Engineer: The target is a Fis family transcriptional regulator from Burkholderiaceae, and the binder is a small helical protein.
Target sequence: MKHWAHRLTQSSRRQRAVKTELLPLPKPIRDVLSLEYHLQLEALRAGVGSLMALQSVMRVAIAAGMLSELGYGKPSTGSLGHYEDAANSAFSSGREGRFRFDDEAFRLFAGLLTNHDAQLEAAPVKVIDGIAKRLERHCRAA
Starting binder sequence: PVSLIFILMHLPFDLGDGNITEEDIDKSAENVINEFKDEMSEEELKEMKKLLKEIVEIMKKELREVKKAKQ

Modelled complex:
């Protein structure tokens, strides 16, 4: 499955891309992303989450934090440290590449994903593209 | 201390993209070590290498599962 930033760059190319960059991601793209994230969280709740599921929810935590700083969605009730601690705990207790969120971690990330769904409805594509570029620089620099 | 998010953000994601290989995962892991080895104590580097080896093994296993499912 493709990352939401990757889907964005594939869908825009010209003057039409400039105009659509001022609008939110198209609903079909938002729905695919939301479904993917929520299914990954449910797999973690069920104790069958993959490493890729942990990676995905942590990428959302970073992106959602950046979007919140720009005023999209509601103010974050958790810090990146809270999400990191929950993900680290699930990784440390994992067995045979299967990871589980306890109830507290599930509620934390469920709130994150719900807020991120609202962020994707509100944030212009241009803003989302900027966040994706910041994530790329963050991974390379840090 | 070395954290999971630190490592995961430097490794490939979306293993279902069909363009990611096990060699890409290995190269990314080597890049993580090289980029941060001078910022860590000997003990921190040892712990990072141990964690990274574990993560890479899991990620390769997941990649194989993804490729198998696409047949």
């Amino acid at each position: 499955m493709k990352h939401w930033a990757h889907r964005l760059t594939q869908s825009s190319r010209r003057q039409r891309a400039v105009k659509t960059e001022l609008l939110p991601l198209p609903k079909p793209i938002r729905d695919v992303l939301s479904l993917e994230y929520h299914l990954q969280l449910e797999a973690l709740r069920a104790g069958v989450g993959s490493l890729m599921a942990l990676q995905s929810v942590m990428r959302v935590a970073i992106a959602a934090g950046m979007l919140s700083e720009l005023g999209y969605g509601k103010p974050s009730t958790g810090s990146l440290g809270h999400y990191e601690d929950a993900a680290n705990s699930a990784f440390s207790s994992g067995r045979e590449g299967r990871f589980r969120f306890d109830d507290e971690a599930f509620r934390l990330f469920a709130g994150l994903l719900t807020n991120h769904d609202a962020q994707l409805e509100a944030a212009p594509v241009k803003v989302i593209d900027g966040i994706a570029k910041r994530l790329e620089r963050h991974c390379r620099a840090a | 201390p070395v954290s999971l998010i630190f490592i995961l953000m430097h490794l490939p994601f979306d293993l279902g993209d069909g363009n990611i290989t096990e060699e890409d995962i290995d190269k990314s892991a080597e890049n993580v070590i090289n980029e941060f080895k001078d910022e860590m104590s000997e003990e921190e580097l040892k712990e990072m290498k141990k964690l990274l080896k574990e993560i890479v093994e899991i990620m390769k296993k997941e990649l194989r599962e993804v490729k198998k499912a696409k047949q």
Structures and outcomes alike are computed, not measured: each change is judged by how good the interface looks in a predicted structure. The starting binder is our first reference. Would the E35K, M59A variant be preferred over it for engaging the target? E35 is on helix 2, M59 on helix 3.

Analyst: No, the reference is predicted to bind better. In the reference, binder E35 only brushes the target's R140 and A141, while M59 lies against the target's L51. K35 moves onto A142, and A59 keeps only a slight touch on L51. Alanine is much smaller than methionine, so lost nonpolar contact may contribute, though the two changes came together. The reference stays as it was.

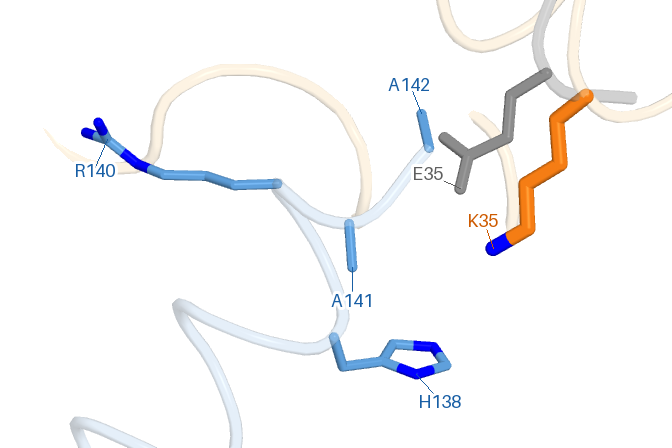
Close-up of binder E35K, with the old side chain in gray, the new one in orange and the target's H138, R140, A141 and A142 in blue. Here and below, any dashes link polar atoms that lie close in one sampled model; some don't hold up in repeat predictions, and the text doesn't count them.

Engineer: Next, F13Y with I20V. Both residues are in loops, and F13 sits against the target's H3, Q55 and R59. If we swap in this variant, does the binder hold onto the target any differently?

Analyst: Yes, it is modelled as losing hold. The binder shifts on the target, and Y13 has no lasting contact where F13 had three. Position 20 touches nothing steadily as either isoleucine or valine. The contacts show what is lost but not which change causes the shift. We keep the reference.

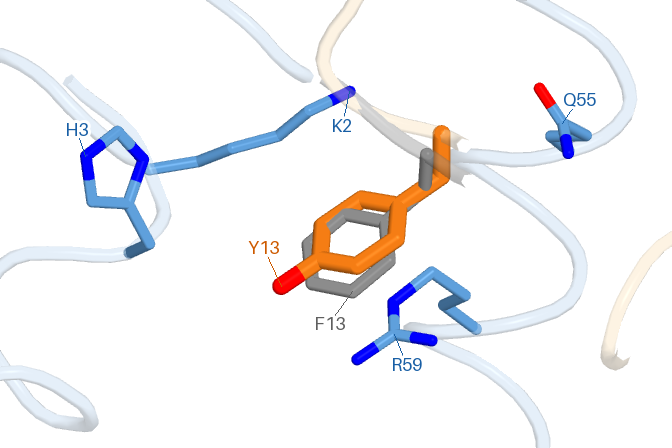
Close-up of binder F13Y with the target's K2, H3, Q55 and R59.

Engineer: Staying in that loop, what's the binding verdict on F13W with D14Q? D14 lies against the target's K2, and its side chain hydrogen-bonds to the backbone of H3.

Analyst: Unfavorable: weaker binding is predicted. The binder settles in a different place, and neither W13 nor Q14 keeps a steady contact with the target. Tryptophan is bulkier than phenylalanine, so it may fit poorly here, but the paired change leaves that open. The reference is unchanged.

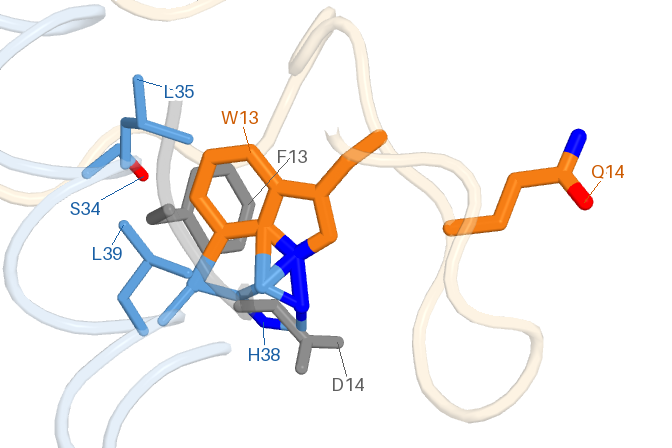
Close-up of binder F13W and D14Q, the old binder laid onto the new pose, with the target's S34, L35, H38 and L39.

Engineer: Would L11F with E62S be preferred over the reference? L11 is in the loop after helix 1, and its backbone hydrogen-bonds to the target's Q55. E62, on helix 3, touches the target's S50 and L51, and its side chain hydrogen-bonds to the backbone of L51 and M52.

Analyst: No, the reference is expected to bind better. F11 keeps the backbone hydrogen bond to Q55, but S62 loses both of its own and just grazes M52. Serine is shorter than glutamate and probably can't reach as far. That is the clearest loss in the contacts, though it doesn't clear L11F of blame. Neither change is carried forward.

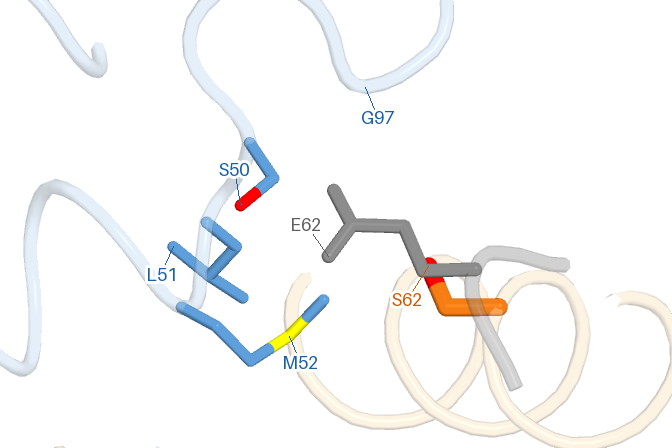
Close-up of binder E62S with the target's S50, L51, M52 and G97.

Engineer: Now two helix 1 positions, L4I and M9F. L4 rests on the target's N88 and F91, and M9 on R59, I62 and C139. Does the binder hold on any differently?

Analyst: Yes, it loses hold in the prediction. The binder shifts, and neither I4 nor F9 has a steady contact. The disturbance spreads: binder L8 no longer rests on Q55, and F13 comes away from H3. Both new residues are nonpolar, so lost greasiness isn't the explanation, and the contacts can't say which one does the harm. The reference stands.

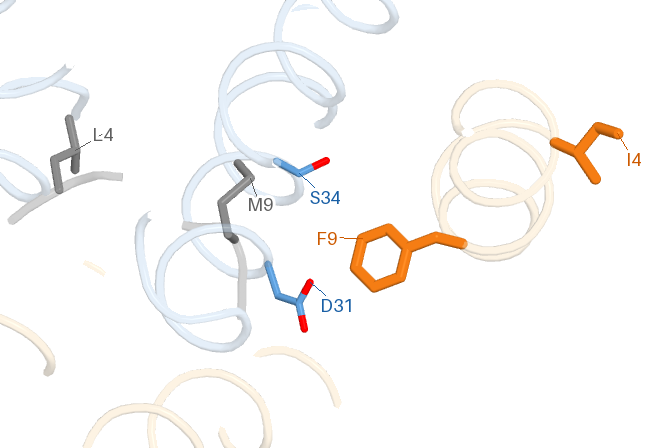
Close-up of binder M9F and L4I, the old binder laid onto the new pose, with the target's D31 and S34.

Engineer: What's the binding verdict on L51M with E62D? Both are on helix 3, and binder L51 sits on the target's F91.

Analyst: Unfavorable: the variant is predicted to bind more weakly. M51 loses its contact with F91. D62 forms a salt bridge with the target's R98 but gives up S50, L51 and the backbone hydrogen bonds. Aspartate keeps the charge but is shorter than glutamate, which may explain the exchange. Binder F13 gains M52 and S56 while L15 loses M52, and this doesn't rescue the design. We stay with the reference.

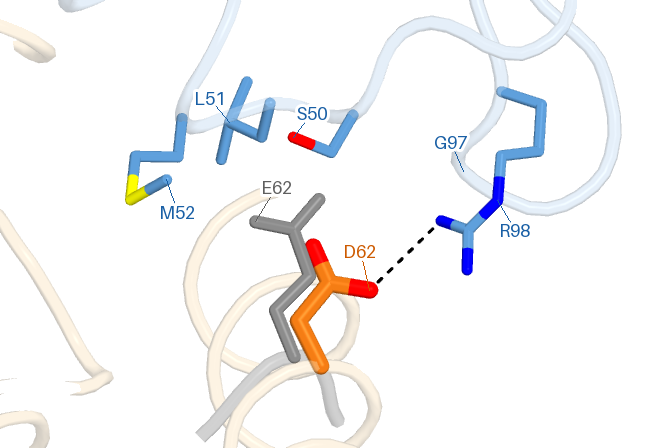
Close-up of binder E62D with the target's S50, L51, M52, G97 and R98.

Engineer: Would F13L with E35R be preferred? That puts a nonaromatic residue at 13 and a positive charge at 35.

Analyst: No, the reference is predicted to be the stronger binder. L13 still touches H3, Q55 and R59, just as F13 does. R35 even gains contact: it rests on A141, and its side chain hydrogen-bonds to the backbone of R140. One possible cost is placing a positive charge beside the target's positive R140, but the contacts alone don't explain the result. Neither change is kept.

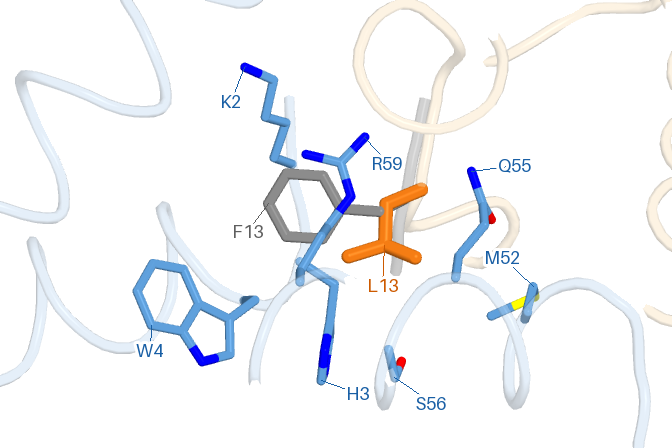
Close-up of binder F13L with the target's K2, H3, W4, M52, Q55, S56 and R59.

Engineer: Here is F13L again, this time with F36L. F36 is on helix 2, against the target's A142. Any difference in hold?

Analyst: Yes, a large predicted loss. L13 now leans on L51, M52 and Q55, having left H3 and R59, and L36 has no steady contact. Leucine is smaller than phenylalanine and may fall short of A142. Elsewhere, P12 loses its backbone hydrogen bond to Q55, L15 loses M52 and M59 loses L51, while D14 gains M52. The blame can't be divided between the two changes, and the reference remains.

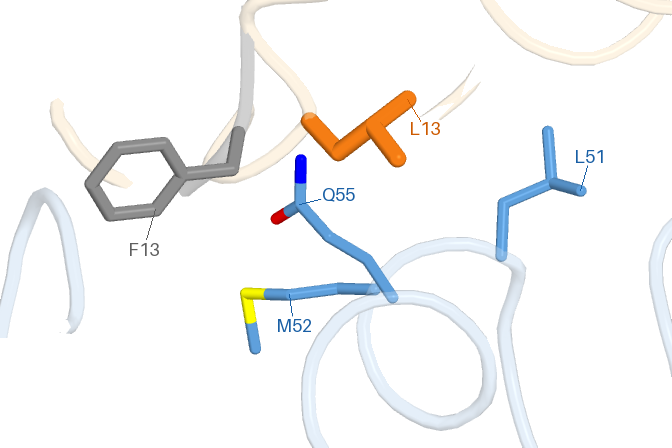
Close-up of binder F13L, the old binder laid onto the new pose, with the target's L51, M52 and Q55.

Engineer: What's the verdict on E54R with E62N? E54 is on helix 3, lying along the target's F91.

Analyst: Unfavorable, and by a wide margin in the prediction. R54 looks good on paper: it stays on F91, and its side chain hydrogen-bonds to the backbone of F91 and G94. N62, however, loses the hydrogen bonds to L51 and M52 and hardly meets L51. Asparagine is shorter than glutamate and uncharged, so it is probably a poor stand-in. The pairing hides how much R54 contributes. We keep the reference.

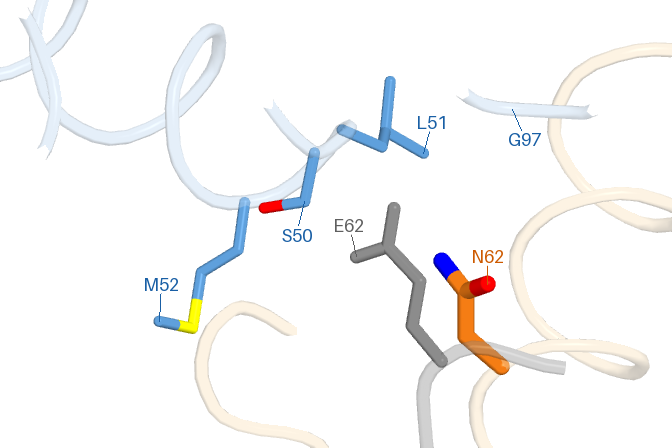
Close-up of binder E62N with the target's S50, L51, M52 and G97.

Engineer: Back to the loop, with F13Y and D14N together. Would this variant be preferred over the reference?

Analyst: Yes, it is predicted to bind better. Y13 keeps Q55 and R59 but leaves H3, and N14 drops D14's contacts with K2 and H3. The variant is therefore favored despite fewer contacts here, and the contacts don't explain why. Nor can the credit go to tyrosine alone, since F13Y did worse when paired with I20V. Y13 and N14 are both carried into the new reference.

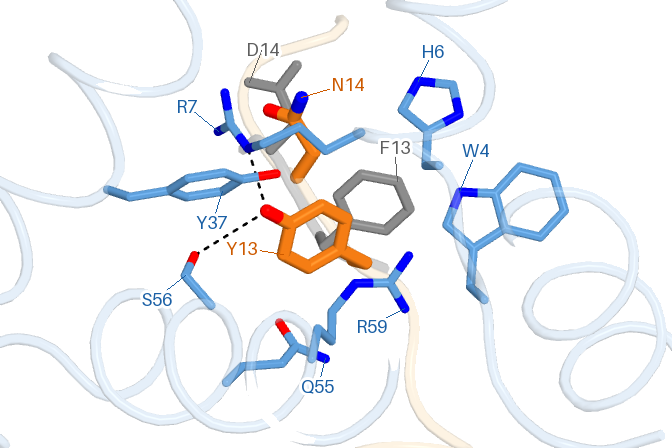
Close-up of binder F13Y and D14N with the target's W4, H6, R7, Y37, Q55, S56 and R59.

Engineer: On that new reference, we try L8F with F36W. L8 is on helix 1, touching the target's L51 and Q55, with a backbone hydrogen bond to Q55. F36 has no steady contact in this reference. Does the hold change?

Analyst: Yes, the binder is modelled as losing much of its hold. It sits differently on the target, F8 loses every contact L8 had, and W36 ends up against S12. Phenylalanine is bulkier than leucine and may not fit in L8's place, though W36 could also be at fault. The reference with Y13 and N14 stays.

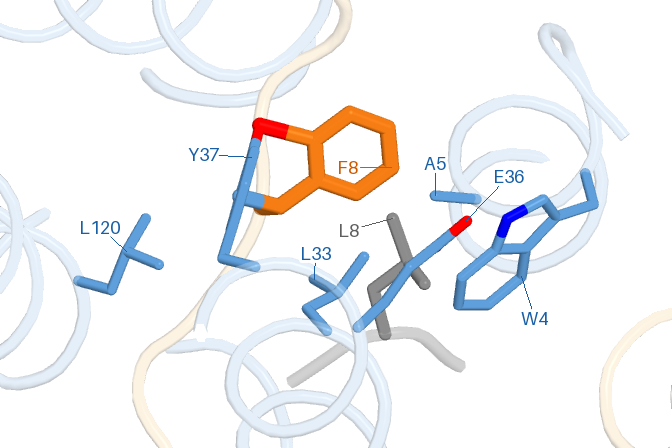
Close-up of binder L8F, the old binder laid onto the new pose, with the target's W4, A5, L33, E36, Y37 and L120.

Engineer: What's the binding verdict on Y13D with F36D, which puts a negative charge at each position?

Analyst: Unfavorable: much weaker binding is predicted. The pose changes again. D13 has no steady contact, so Q55 and R59 lose their partner, while D36 forms a salt bridge with the target's R16. Aspartate is small and charged, probably a poor replacement for tyrosine's broad ring, and the new salt bridge doesn't make up for the damage. The reference is unchanged.

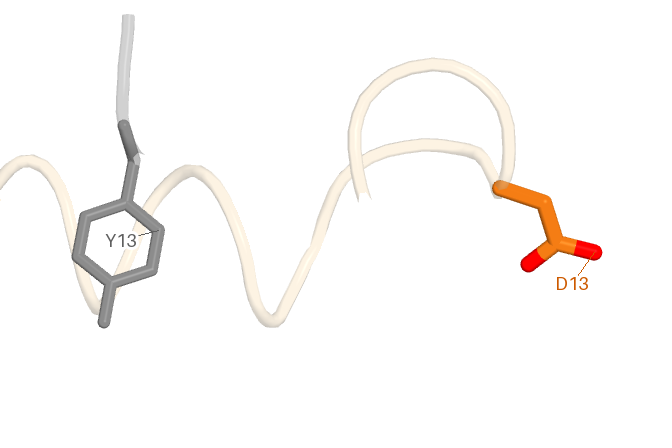
Close-up of binder Y13D, the old binder laid onto the new pose, with no target residue close enough to be drawn.

Engineer: Would M9A with Y13L be preferred? In the current reference, M9 rests on the target's R59 and I62.

Analyst: No, the reference is strongly favored by the prediction. A9's side chain gives up R59 and I62, leaving a backbone hydrogen bond to R59. L13 touches Q55 and R59 and also regains H3. Alanine offers far less nonpolar surface than methionine, which may be part of the cost, but Y13L came with it. Neither is carried forward.

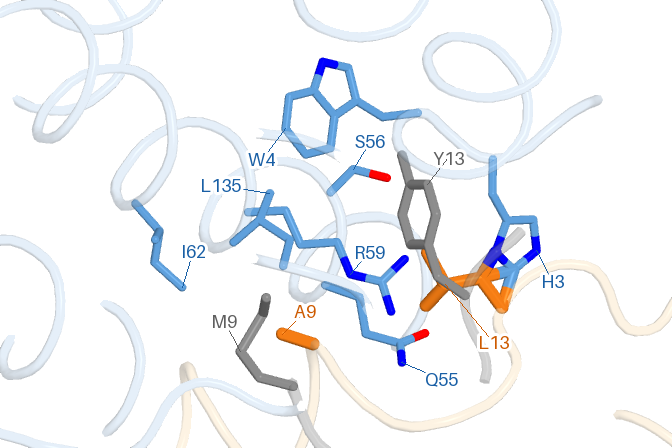
Close-up of binder Y13L and M9A with the target's H3, W4, Q55, S56, R59, I62 and L135.

Engineer: Two more on helix 3: E54P and E62L. Does the binder hold on any differently?

Analyst: Yes, it loses hold badly in the model. The binder takes up a different pose, P54 no longer meets F91, and L62 lands on the target's L39 and Q40 instead of S50 and L51. Proline generally disrupts a helix, so it is a likely contributor. Leucine also can't form the side-chain hydrogen bonds that E62 makes. The reference stays.

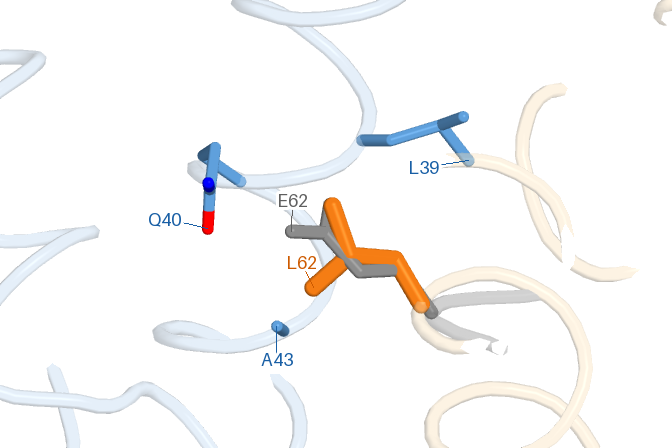
Close-up of binder E62L, the old binder laid onto the new pose, with the target's L39, Q40 and A43.

Engineer: What's the verdict on M9F with Y13T?

Analyst: Unfavorable: binding is predicted to be far weaker, although the contacts look richer. F9 reaches R59, I62, L135, H138 and C139, with a backbone hydrogen bond to R59. T13 touches H3, Q55 and R59, and its side chain hydrogen-bonds to the backbone of H3. Nothing in those contacts explains the drop. It is a useful warning that more contacts don't guarantee a better predicted interface. We keep M9 and Y13.

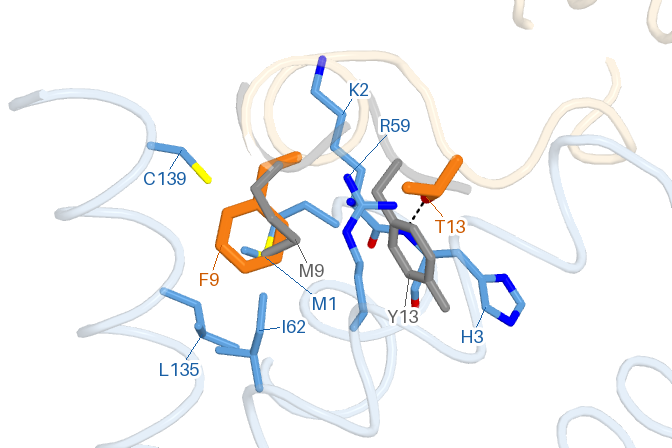
Close-up of binder M9F and Y13T with the target's M1, K2, H3, R59, I62, L135 and C139.

Engineer: Would E62D with V66W be preferred? V66 is further along helix 3, with only a light touch on the target's M52.

Analyst: No, the reference is expected to bind better. As before, D62 forms a salt bridge with R98 but loses S50, L51 and the backbone hydrogen bonds, perhaps because aspartate is too short to keep them. W66 finds no steady contact. On helix 1, L4 leaves A87, and in the loop L11 loses its backbone hydrogen bond to Q55. The reference holds.

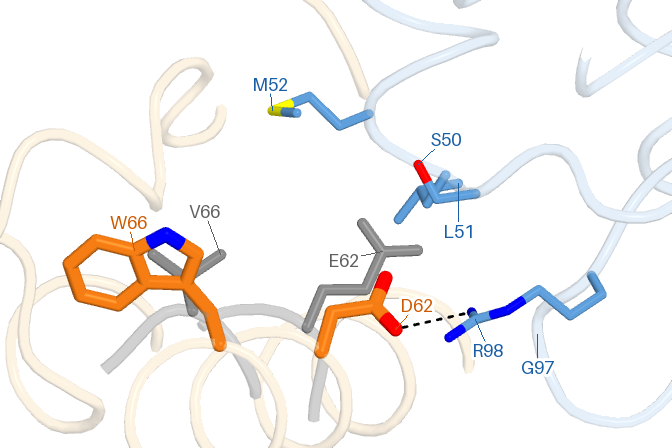
Close-up of binder E62D and V66W with the target's S50, L51, M52, G97 and R98.

Engineer: Next, F6L with L11I. F6 is on helix 1 but has no steady target contact. Does the hold change?

Analyst: Yes, a large loss of hold is predicted. The pose is different, and I11 loses the backbone hydrogen bond to Q55. Position 6 touches nothing steadily before or after. Both swaps keep a nonpolar side chain, so polarity doesn't account for the result, and the contacts don't show which change moves the binder. Neither is kept.

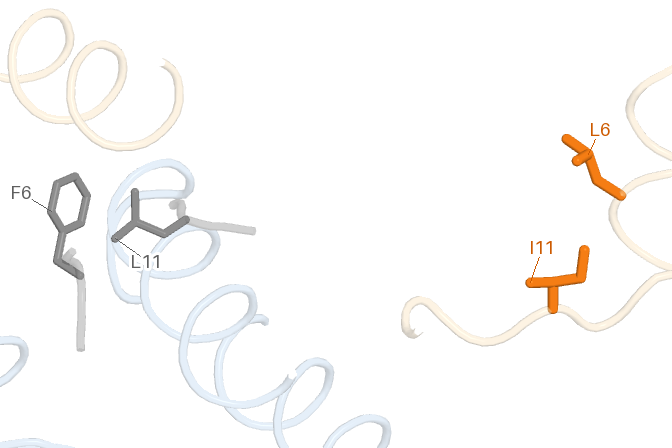
Close-up of binder F6L and L11I, the old binder laid onto the new pose, with no target residue close enough to be drawn.

Engineer: What's the binding verdict on I5V with I55V? I5, on helix 1, touches the target's M58, I62, L80 and E84. I55, on helix 3, sits on F91.

Analyst: Favorable: stronger binding is predicted. V5 keeps M58 and E84 but gives up I62 and L80, and V55 stays on F91. Binder M9 gains M58, while S3 loses a hydrogen bond to E84 and L4 leaves A87. Valine is slightly smaller and still nonpolar, so it may simply fit well enough at both places, but the contacts don't explain an improvement. V5 and V55 join Y13 and N14 in the reference.

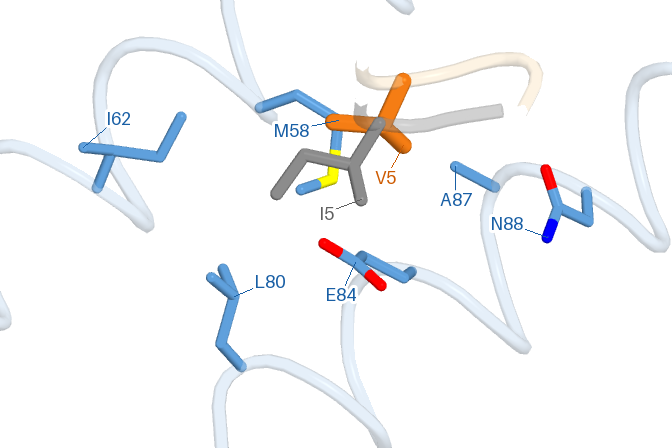
Close-up of binder I5V with the target's M58, I62, L80, E84, A87 and N88.

Engineer: Now L4M with L8I, both on helix 1. L4 rests on N88 and F91, and L8 on L51 and Q55. Would this variant be preferred over the reference?

Analyst: Yes, it is predicted to bind better. M4 stays on F91, adds L51 and A87, and makes a backbone hydrogen bond to N88. I8 keeps all of L8's contacts, including the backbone hydrogen bond to Q55. Nearby, S3 hydrogen-bonds to N88, and V5 touches N88 and makes a backbone hydrogen bond to it, while M9 leaves M58. Methionine is long and flexible, which may help it reach more of the surface, but the two changes weren't separated. Both are carried forward.

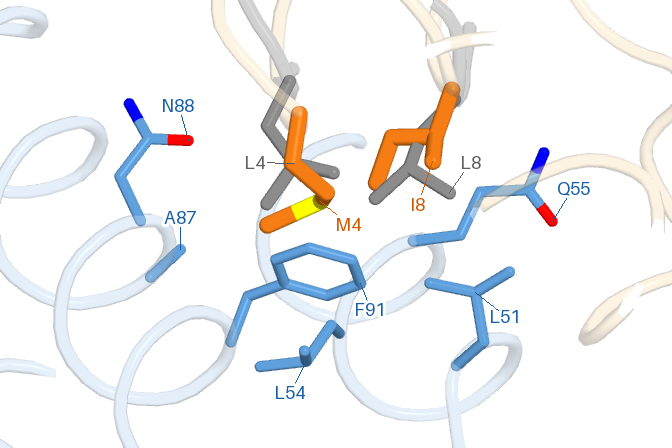
Close-up of binder L4M and L8I with the target's L51, L54, Q55, A87, N88 and F91.

Engineer: So which design is the overall best?

Analyst: This last one, carrying L4M, I5V, L8I, F13Y, D14N and I55V. It is predicted to bind far better than the starting design, and its modelled interface is confident.
Best binder sequence: PVSMVFIIMHLPYNLGDGNITEEDIDKSAENVINEFKDEMSEEELKEMKKLLKEVVEIMKKELREVKKAKQ

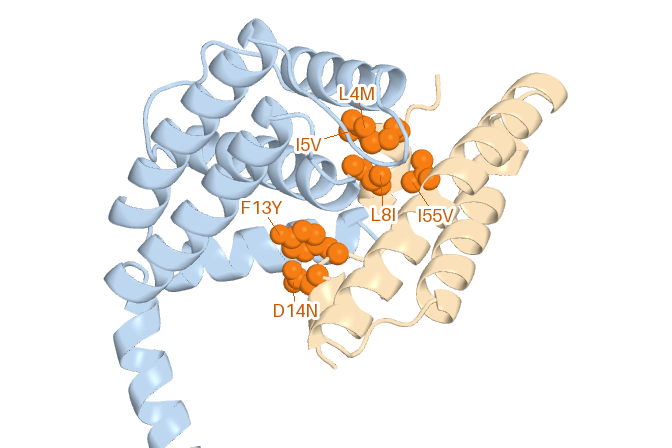
The whole complex, with the target in pale blue, the binder in pale orange and the side chains that differ from the start as orange spheres.

Engineer: What does this target want from a binder?

Analyst: The predictions favor a nonpolar face built from two helices. On helix 1, positions 4, 5, 8 and 9 carry much of the contact. M4, V5 and I8 are the favored set, though each arrived with a partner. M9 is best left alone: alanine and phenylalanine both came with losses. On helix 3, L51, V55, I58 and M59 offer nonpolar surface to the target's F91 and L51, and E54 also lies on F91.

Position 62 gives the most consistent lesson. Glutamate meets S50, L51 and M52 and hydrogen-bonds to the backbone of L51 and M52. Serine, aspartate, asparagine and leucine all lose those hydrogen bonds, and every variant carrying one is predicted to be weaker, though always alongside another change. Nearby, E65 forms a salt bridge with R98 in the best design.

In the loop, the predictions favor Y13 with N14 as a pair. Tryptophan, leucine, aspartate and threonine at 13 all appear in weaker variants, and tyrosine without N14 did too. L11 is also worth keeping, since neither phenylalanine nor isoleucine came with a gain.

The things to avoid are proline within helix 3, a positive charge at position 35 near R140, and shortened side chains at 62. Those remain cautions, because none was tested alone. Nor should contacts be judged by number: some variants gained them and were still predicted to bind worse.